# Mutating a nanobody against a Geovibrionaceae PAS fold-4 protein

The target is a PAS fold-4 domain-containing protein from Geovibrionaceae.

Target sequence, possibly one domain of the protein: MENKNTKTEEQVLEAFHMMWDEYPSPVMLLSRRHDIITVNKAANTMGIPKGIKCHELTPGVSHAKYCRAAEALKTKTATRAVCKLETTEQVIDSYWIPVHEGGGYLLHFGNDITEYADDSLFA

Starting nanobody, numbered sequentially along the chain: QVQLQESGGGLVQAGGSLRLSCAASGSVSSSNAMGWYRQAPGKEREFVATIWGDGSTLYADSVKGRFTISRDNAKNTVYLQMNSLKPEDTAVYYCAVGSGKHYSLFGGKVYWGQGTQVTVSS

Folding the sequences together gives this model.
């Protein structure tokens, strides 16, 4: 049954840009199918594209190890993963956050925490 | 450091073709991701195409079937063959090289060229 409080895509896009455009690190809005619907200013400056599936940006990387998007959608609660990127050795603290009453859209971002990472995170 | 030199831009009539080239020098390897972006006046820079070291490619929906990205790893050069050009393709085209095998989504570095103008007249 459709919930009258479920936000439209247009409402979700407007809220996303209102809240996140000035955030200094890349942020993406994903559909339930993991399409990159839009990005904040930082992500645009770094060349993260719209209309592409998030995993297509990292061909050959096993997303099953690191991606918690499906869990966030299923549980309707935020998920988090800290992972070391094999190709760059960066340590990224990543989040997938269901948009409140947002019909299956996800907020997705990560922060590079490499300089703060303790070796015990990966022991 | 990475230095990028684009060439091949110009003025062309709608339906025409152009081929862009971008030679990369400095600290760049055949495994770095390379790509093309474009920026029309008054608009944000938008993604056009990426090619990875293994030869896999990704295109924006607006250019699929019309544009082809390729690379010559021996020359560290990326190409964009643009066919069936439309006035909407008018923009400054920028070459991009990622700092690694993939664009880092959350903190990597992208090196940008100075751009080459493509103008498609109606």
């Amino acid at each position: 049954m459709e919930n009258k409080n479920t936000k439209t895509e247009e409402q979700v896009l407007e809220a996303f840009h209102m809240m996140w455009d000035e955030y200094p690190s890349p942020v993406m809005l994903l559909s339930r199918r993991h399409d990159i619907i839009t990005v904040n200013k930082a992500a645009n400056t770094m060349g993260i594209p719209k209309g592409i599936k998030c995993h297509e940006l990292t061909p050959g990387v096993s997303h099953a190890k690191y991606c918690r998007a499906a869990e966030a959608l299923k549980t309707k609660t935020a998920t988090r993963a800290v992972c070391k990127l094999e190709t760059t050795e960066q340590v990224i603290d990543s989040y997938w956050i269901p948009v409140h009453e947002g019909g299956g859209y996800l907020l997705h971002f990560g922060n590079d925490i490499t300089e703060y990472a303790d070796d015990s995170l990966f022991a | 450091q990475v230095q990028l030199q684009e060439s091949g831009g110009g003025l062309v009539q709608a339906g025409g073709s152009l081929r862009l080239s971008c030679a990369a020098s400095g600290s760049v390897s055949s495994s770095n991701a390379m790509g093309w972006y474009r920026q029309a006046p008054g608009k944000e820079r938008e993604f056009v195409a990426t090619i990875w070291g293994d030869g896999s490619t990704l295109y924006a929906d607006s250019v699929k079937g019309r544009f082809t990205i390729s690379r010559d790893n021996a020359k560290n050069t990326v190409y964009l063959q643009m066919n069936s050009l439309k006035p909407e393709d008018t923009a400054v085209y920028y070459c991009a090289v990622g700092s690694g095998k993939h664009y880092s989504l959350f903190g990597g570095k992208v090196y940008w060229g100075q751009g080459t103008q493509v103008t498609v007249s109606s």

Nothing here has been measured: every structure and every effect on binding is a model's prediction.

## CDR2 and the nearby CDR3 contacts

The first variant, W52N with L58F, scores far below the starting design, which remains the incumbent. Both positions lie in the binder's CDR2, where W52 packs against target L57 and P59, and L58 against target I52 and E56. The variant has no reliable pose. Asparagine gives up tryptophan's broad nonpolar face, while phenylalanine is bulkier than leucine, so either could be responsible.

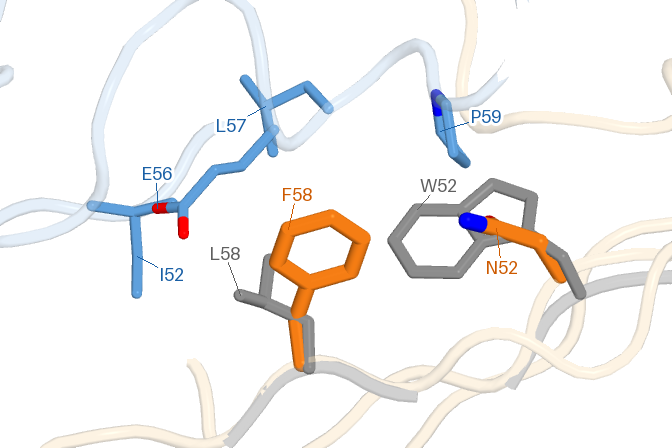
W52N and L58F overlaid on the earlier pose near target I52, E56, L57 and P59, with old side chains gray, new ones orange and target residues blue. In every panel, a dashed line is a polar contact in that particular model; a bond that most other predictions lack is treated as absent in the text.

L58V with K101L is predicted to bind more weakly than the incumbent. Binder K101, in CDR3, originally rests against target T87, but the model cannot place this variant with confidence. Valine may be too short to fill in for L58, though the loss of the lysine could also matter.

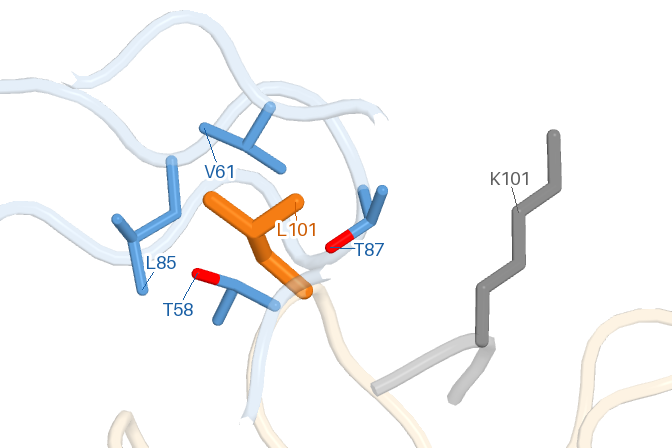
K101L overlaid on the earlier pose, near target T58, V61, L85 and T87.

K101E with H102G, both in CDR3, scores about level with the incumbent and is not kept. Binder E101 still lies against target T87 and adds a hydrogen bond to its backbone, while G102 gives up the histidine's packing on target T58, P59 and T87. Elsewhere, binder E44 gains a hydrogen bond to target N44, and binder S104 loses its bond to target Q90. These gains and losses may offset one another.

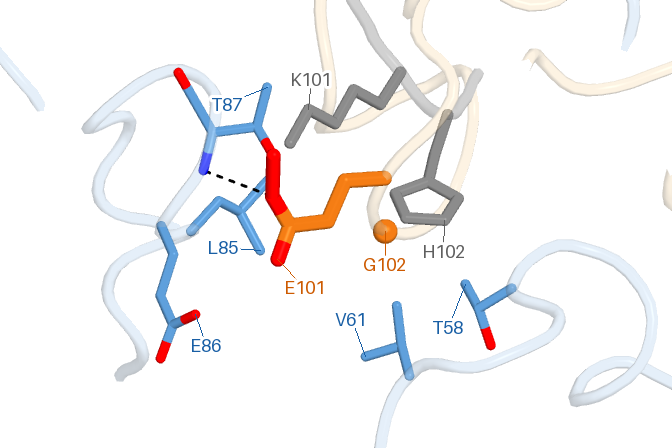
K101E and H102G near target T58, V61, L85, E86 and T87, with the old binder overlaid on the new pose.

Y59F, in CDR2, leaves predicted binding essentially unchanged. Either ring only grazes target I52, so the tyrosine hydroxyl seems dispensable. The hydrogen bond from binder S104 to target Q90 disappears again, at no evident cost.

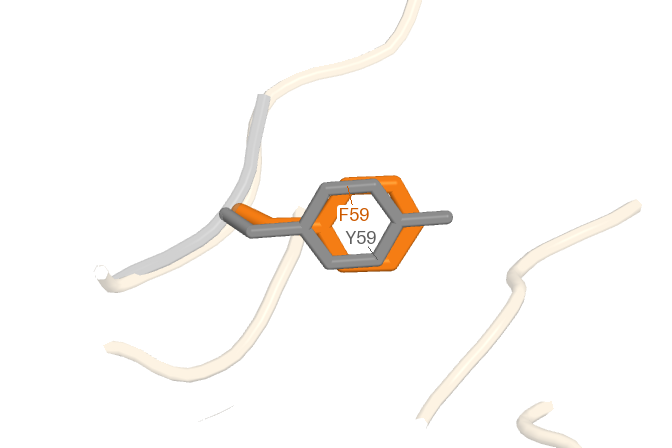
Y59F, with no target residue close enough to be drawn.

## Binder leucines 58 and 105

The variant carrying L58Y and L105F is far inferior by the score. In the incumbent, CDR3 residue L105 nestles against target I48 and L57. With rings replacing both leucines, no dependable pose emerges. Crowding is plausible, but it cannot be assigned to one site.

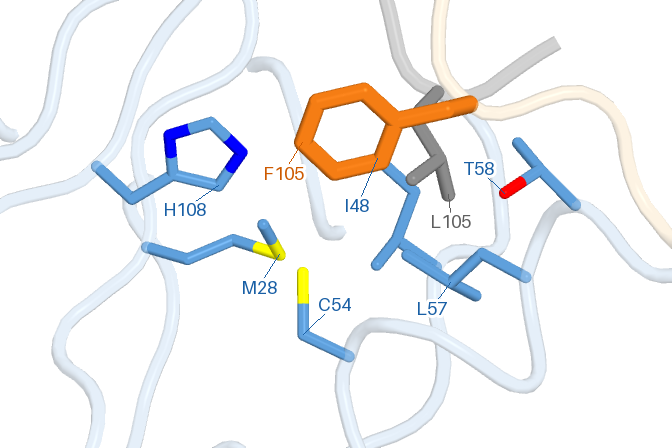
L105F among target M28, I48, C54, L57, T58 and H108.

Y59F with L105M scores about the same as the incumbent, so neither is carried forward. Binder F59 still just brushes target I52. M105 keeps the leucine's contacts and also reaches target M28 and C54. A flexible nonpolar chain appears to fit here, although touching more residues brings no clear gain.

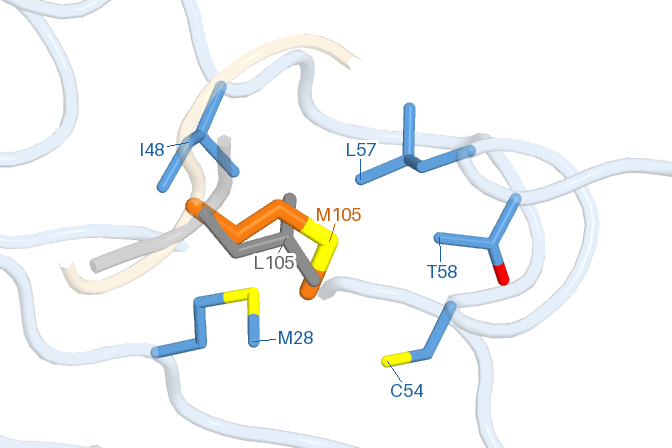
L105M among target M28, I48, C54, L57 and T58.

For L58T with L105I, the prediction is much weaker binding. The model finds no convincing pose to replace the one supported by the two leucines. Both new side chains branch close to the backbone, which may spoil the fit, and threonine also puts a hydroxyl where leucine met target I52.

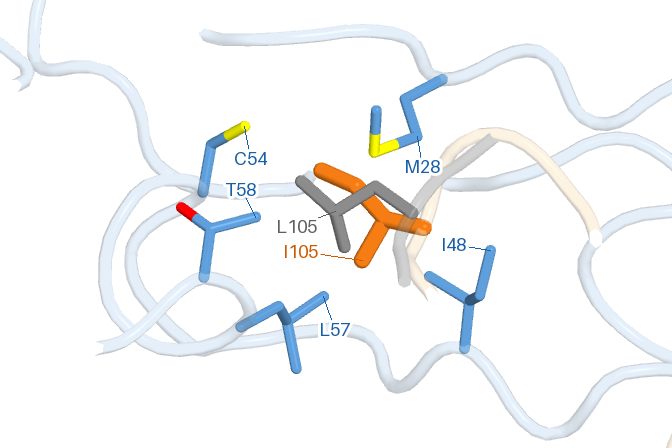
L105I among target M28, I48, C54, L57 and T58.

L58E on its own scores far below the incumbent. Here a single mutation is enough to leave the pose uncertain. A carboxylate is a poor partner for nonpolar target I52 and is likely to repel target E56. Since every replacement so far at this position accompanies a loss, whatever its size or polarity, leucine's particular shape may matter too.

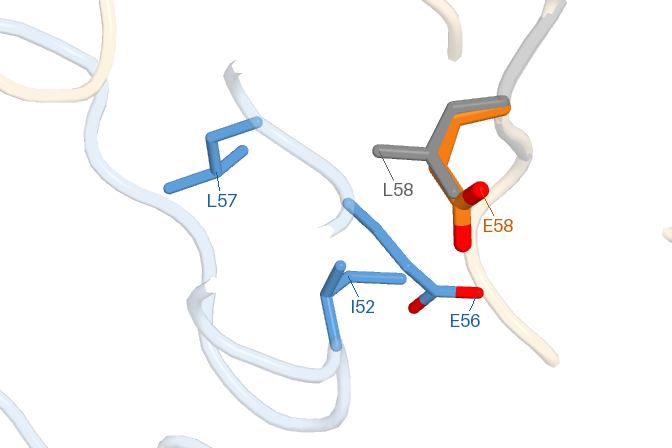
L58E overlaid on the earlier pose, near target I52, E56 and L57.

## Along the CDR3 loop

G107L makes no appreciable difference to the score and is set aside. The binder's glycine skims target M46, Q90 and D112, and leucine does little more against M46, L85 and Q90. Meanwhile, binder K101 loses its packing on target T87, and binder H102 its packing on target T58 and P59. The loop seems to accommodate the side chain by shifting.

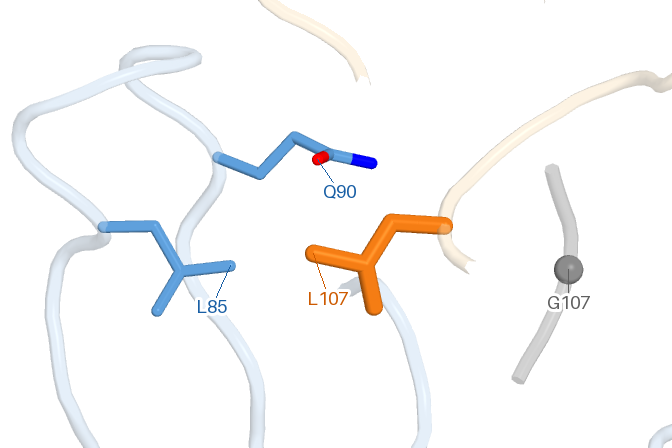
G107L near target L85 and Q90, with the old binder overlaid on the new pose.

H102Y with S104Q is predicted to bind more tightly and becomes the incumbent. Binder H102 lay against target T58, P59 and T87, whereas Y102 packs on T58 and V61. Binder Q104 trades the serine's hydrogen bond to target Q90 for light contact with M46, L85 and T87. The larger ring may suit the nonpolar V61, but this variant cannot separate the two contributions.

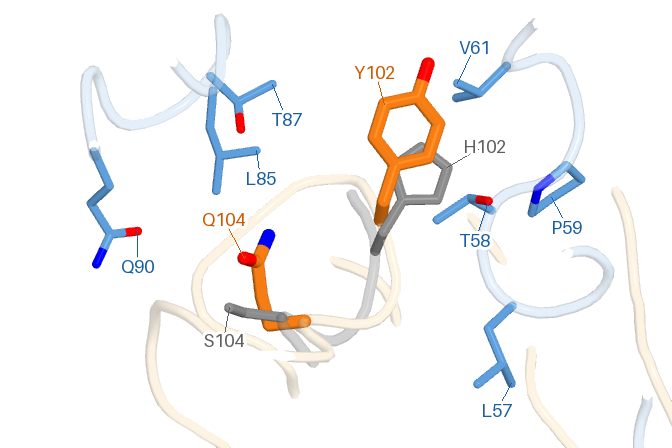
H102Y and S104Q near target L57, T58, P59, V61, L85, T87 and Q90.

G98N scores on a par with the new incumbent and is not adopted. Neither glycine nor asparagine at this CDR3 position makes lasting contact with the target, which fits the lack of effect.

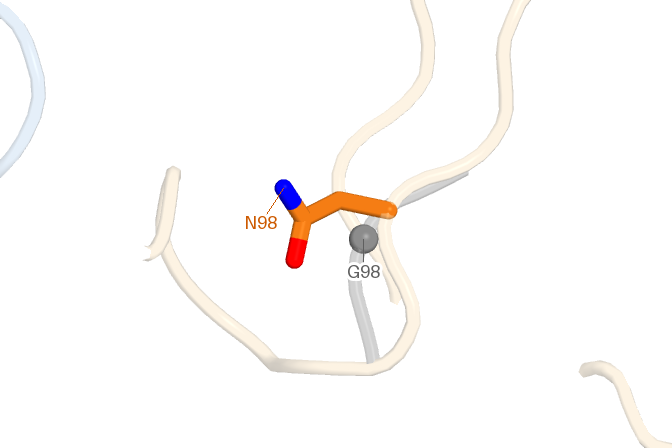
G98N, with no target residue close enough to be drawn.

Y103F with Q104S is neither superior nor inferior by the score, so the incumbent stands. Binder Y103 lightly touches target M46, G47, L57 and T58, while F103 grazes only M46. The restored S104 sits loosely by target M46 and Q90 without regaining its hydrogen bond. A level result for a pair can mean two silent mutations or two that cancel.

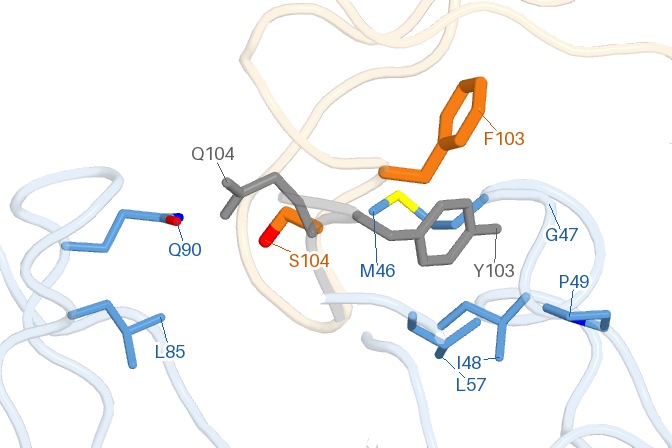
Y103F and Q104S near target M46, G47, I48, P49, L57, L85 and Q90.

Y103V with F106W scores below the incumbent. Binder V103 stays in glancing contact with target M46, G47 and L57. Binder F106 packs against target M28, I92, H108, F109 and G110, all in strands, and W106 keeps these and adds P26. The contacts do not explain the decline, which could reflect a strained fit for tryptophan or the loss of the ring at 103.

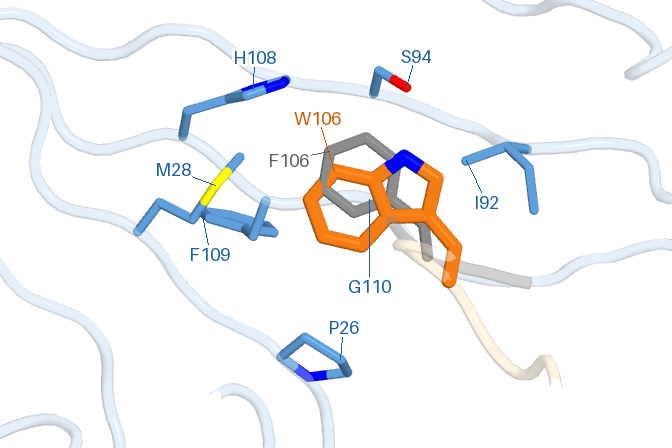
F106W among target P26, M28, I92, S94, H108, F109 and G110.

Combining L58H with F106W gives much weaker predicted binding. The model no longer settles on a pose, so no new contacts can be trusted. Histidine puts a polar ring where leucine met target I52 and E56. Each of these positions has already featured in a loss, and either mutation may contribute.

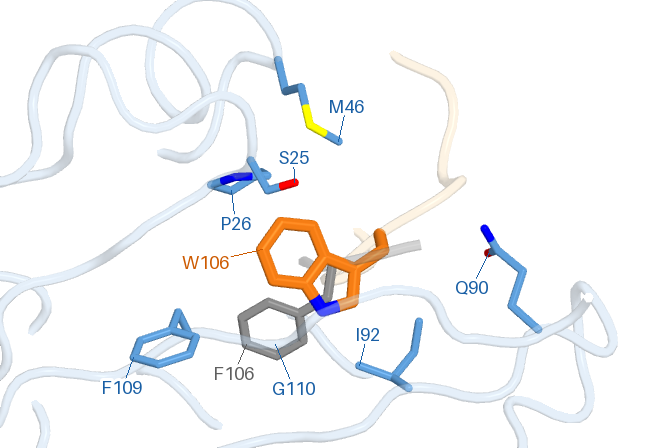
F106W near target S25, P26, M46, Q90, I92, F109 and G110.

Y103F alone scores far above the incumbent and takes its place. As before, F103 merely grazes target M46, shedding the tyrosine's other light contacts. The gains appear elsewhere: the backbone of binder R45 hydrogen-bonds to target N44, binder Q104 packs on target P49, and binder F106 reaches target I48. Removing the hydroxyl may let the loop settle more closely against this largely nonpolar surface. The same mutation brought no gain alongside Q104S, which suggests that its benefit depends on Q104.

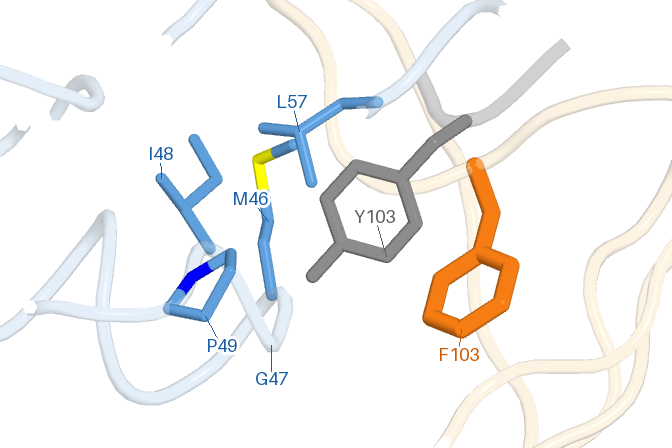
Y103F near target M46, G47, I48, P49 and L57.

W52V with G107Y is far inferior by the score. In the incumbent, binder W52 covers target L57 and P59, and the backbone of binder G107 hydrogen-bonds to target Q90. The variant cannot be placed reliably. Valine removes much of the packing surface and tyrosine may crowd the loop, but their effects are not separable.

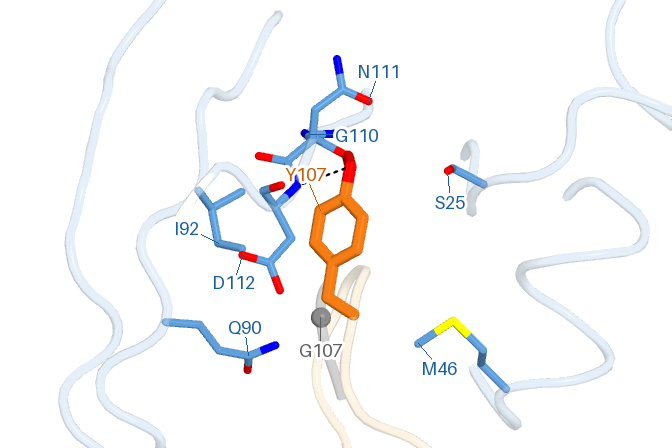
G107Y near target S25, M46, Q90, I92, G110, N111 and D112.

## The resulting interface

The best design carries H102Y, Y103F and S104Q. It has a confidently modelled pose and is predicted to bind much more tightly than the starting nanobody.

Its sequence: QVQLQESGGGLVQAGGSLRLSCAASGSVSSSNAMGWYRQAPGKEREFVATIWGDGSTLYADSVKGRFTISRDNAKNTVYLQMNSLKPEDTAVYYCAVGSGKYFQLFGGKVYWGQGTQVTVSS

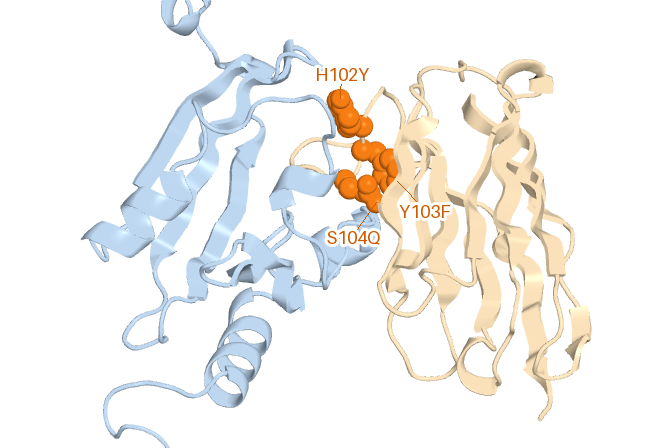
The whole final complex, with the target pale blue, the binder pale orange and the side chains that differ from the start as orange spheres.

The predictions favor keeping L58 in CDR2, against target I52 and E56. Glutamate there is damaging by itself, and every other replacement belongs to a variant that loses its pose. Binder W52, over target L57 and P59, also looks worth keeping, although its smaller substitutes appear only in pairs. The framework contributes as well, though it is never mutated here: Y37, R45, F47 and W112 meet the target between N44 and I52.

In CDR3, the predictions favor tyrosine at 102, which in the best design packs on target T58, P59, V61 and T87 and hydrogen-bonds to the P59 backbone. They favor phenylalanine at 103 together with glutamine at 104, the latter lying against target P49 and L57. Binder F106 supplies a ring for the patch around target M28 and H108 to G110, and neither variant with tryptophan there does as well as its incumbent. Position 105 accepts leucine or methionine, G107 offers its backbone to target Q90, and the mutations tried at binder positions 59 and 98 change little.

Overall, the predictions favor well-fitted nonpolar and aromatic side chains, and disfavor a negative charge at binder 58 or, alongside Q104, a hydroxyl on the ring at 103.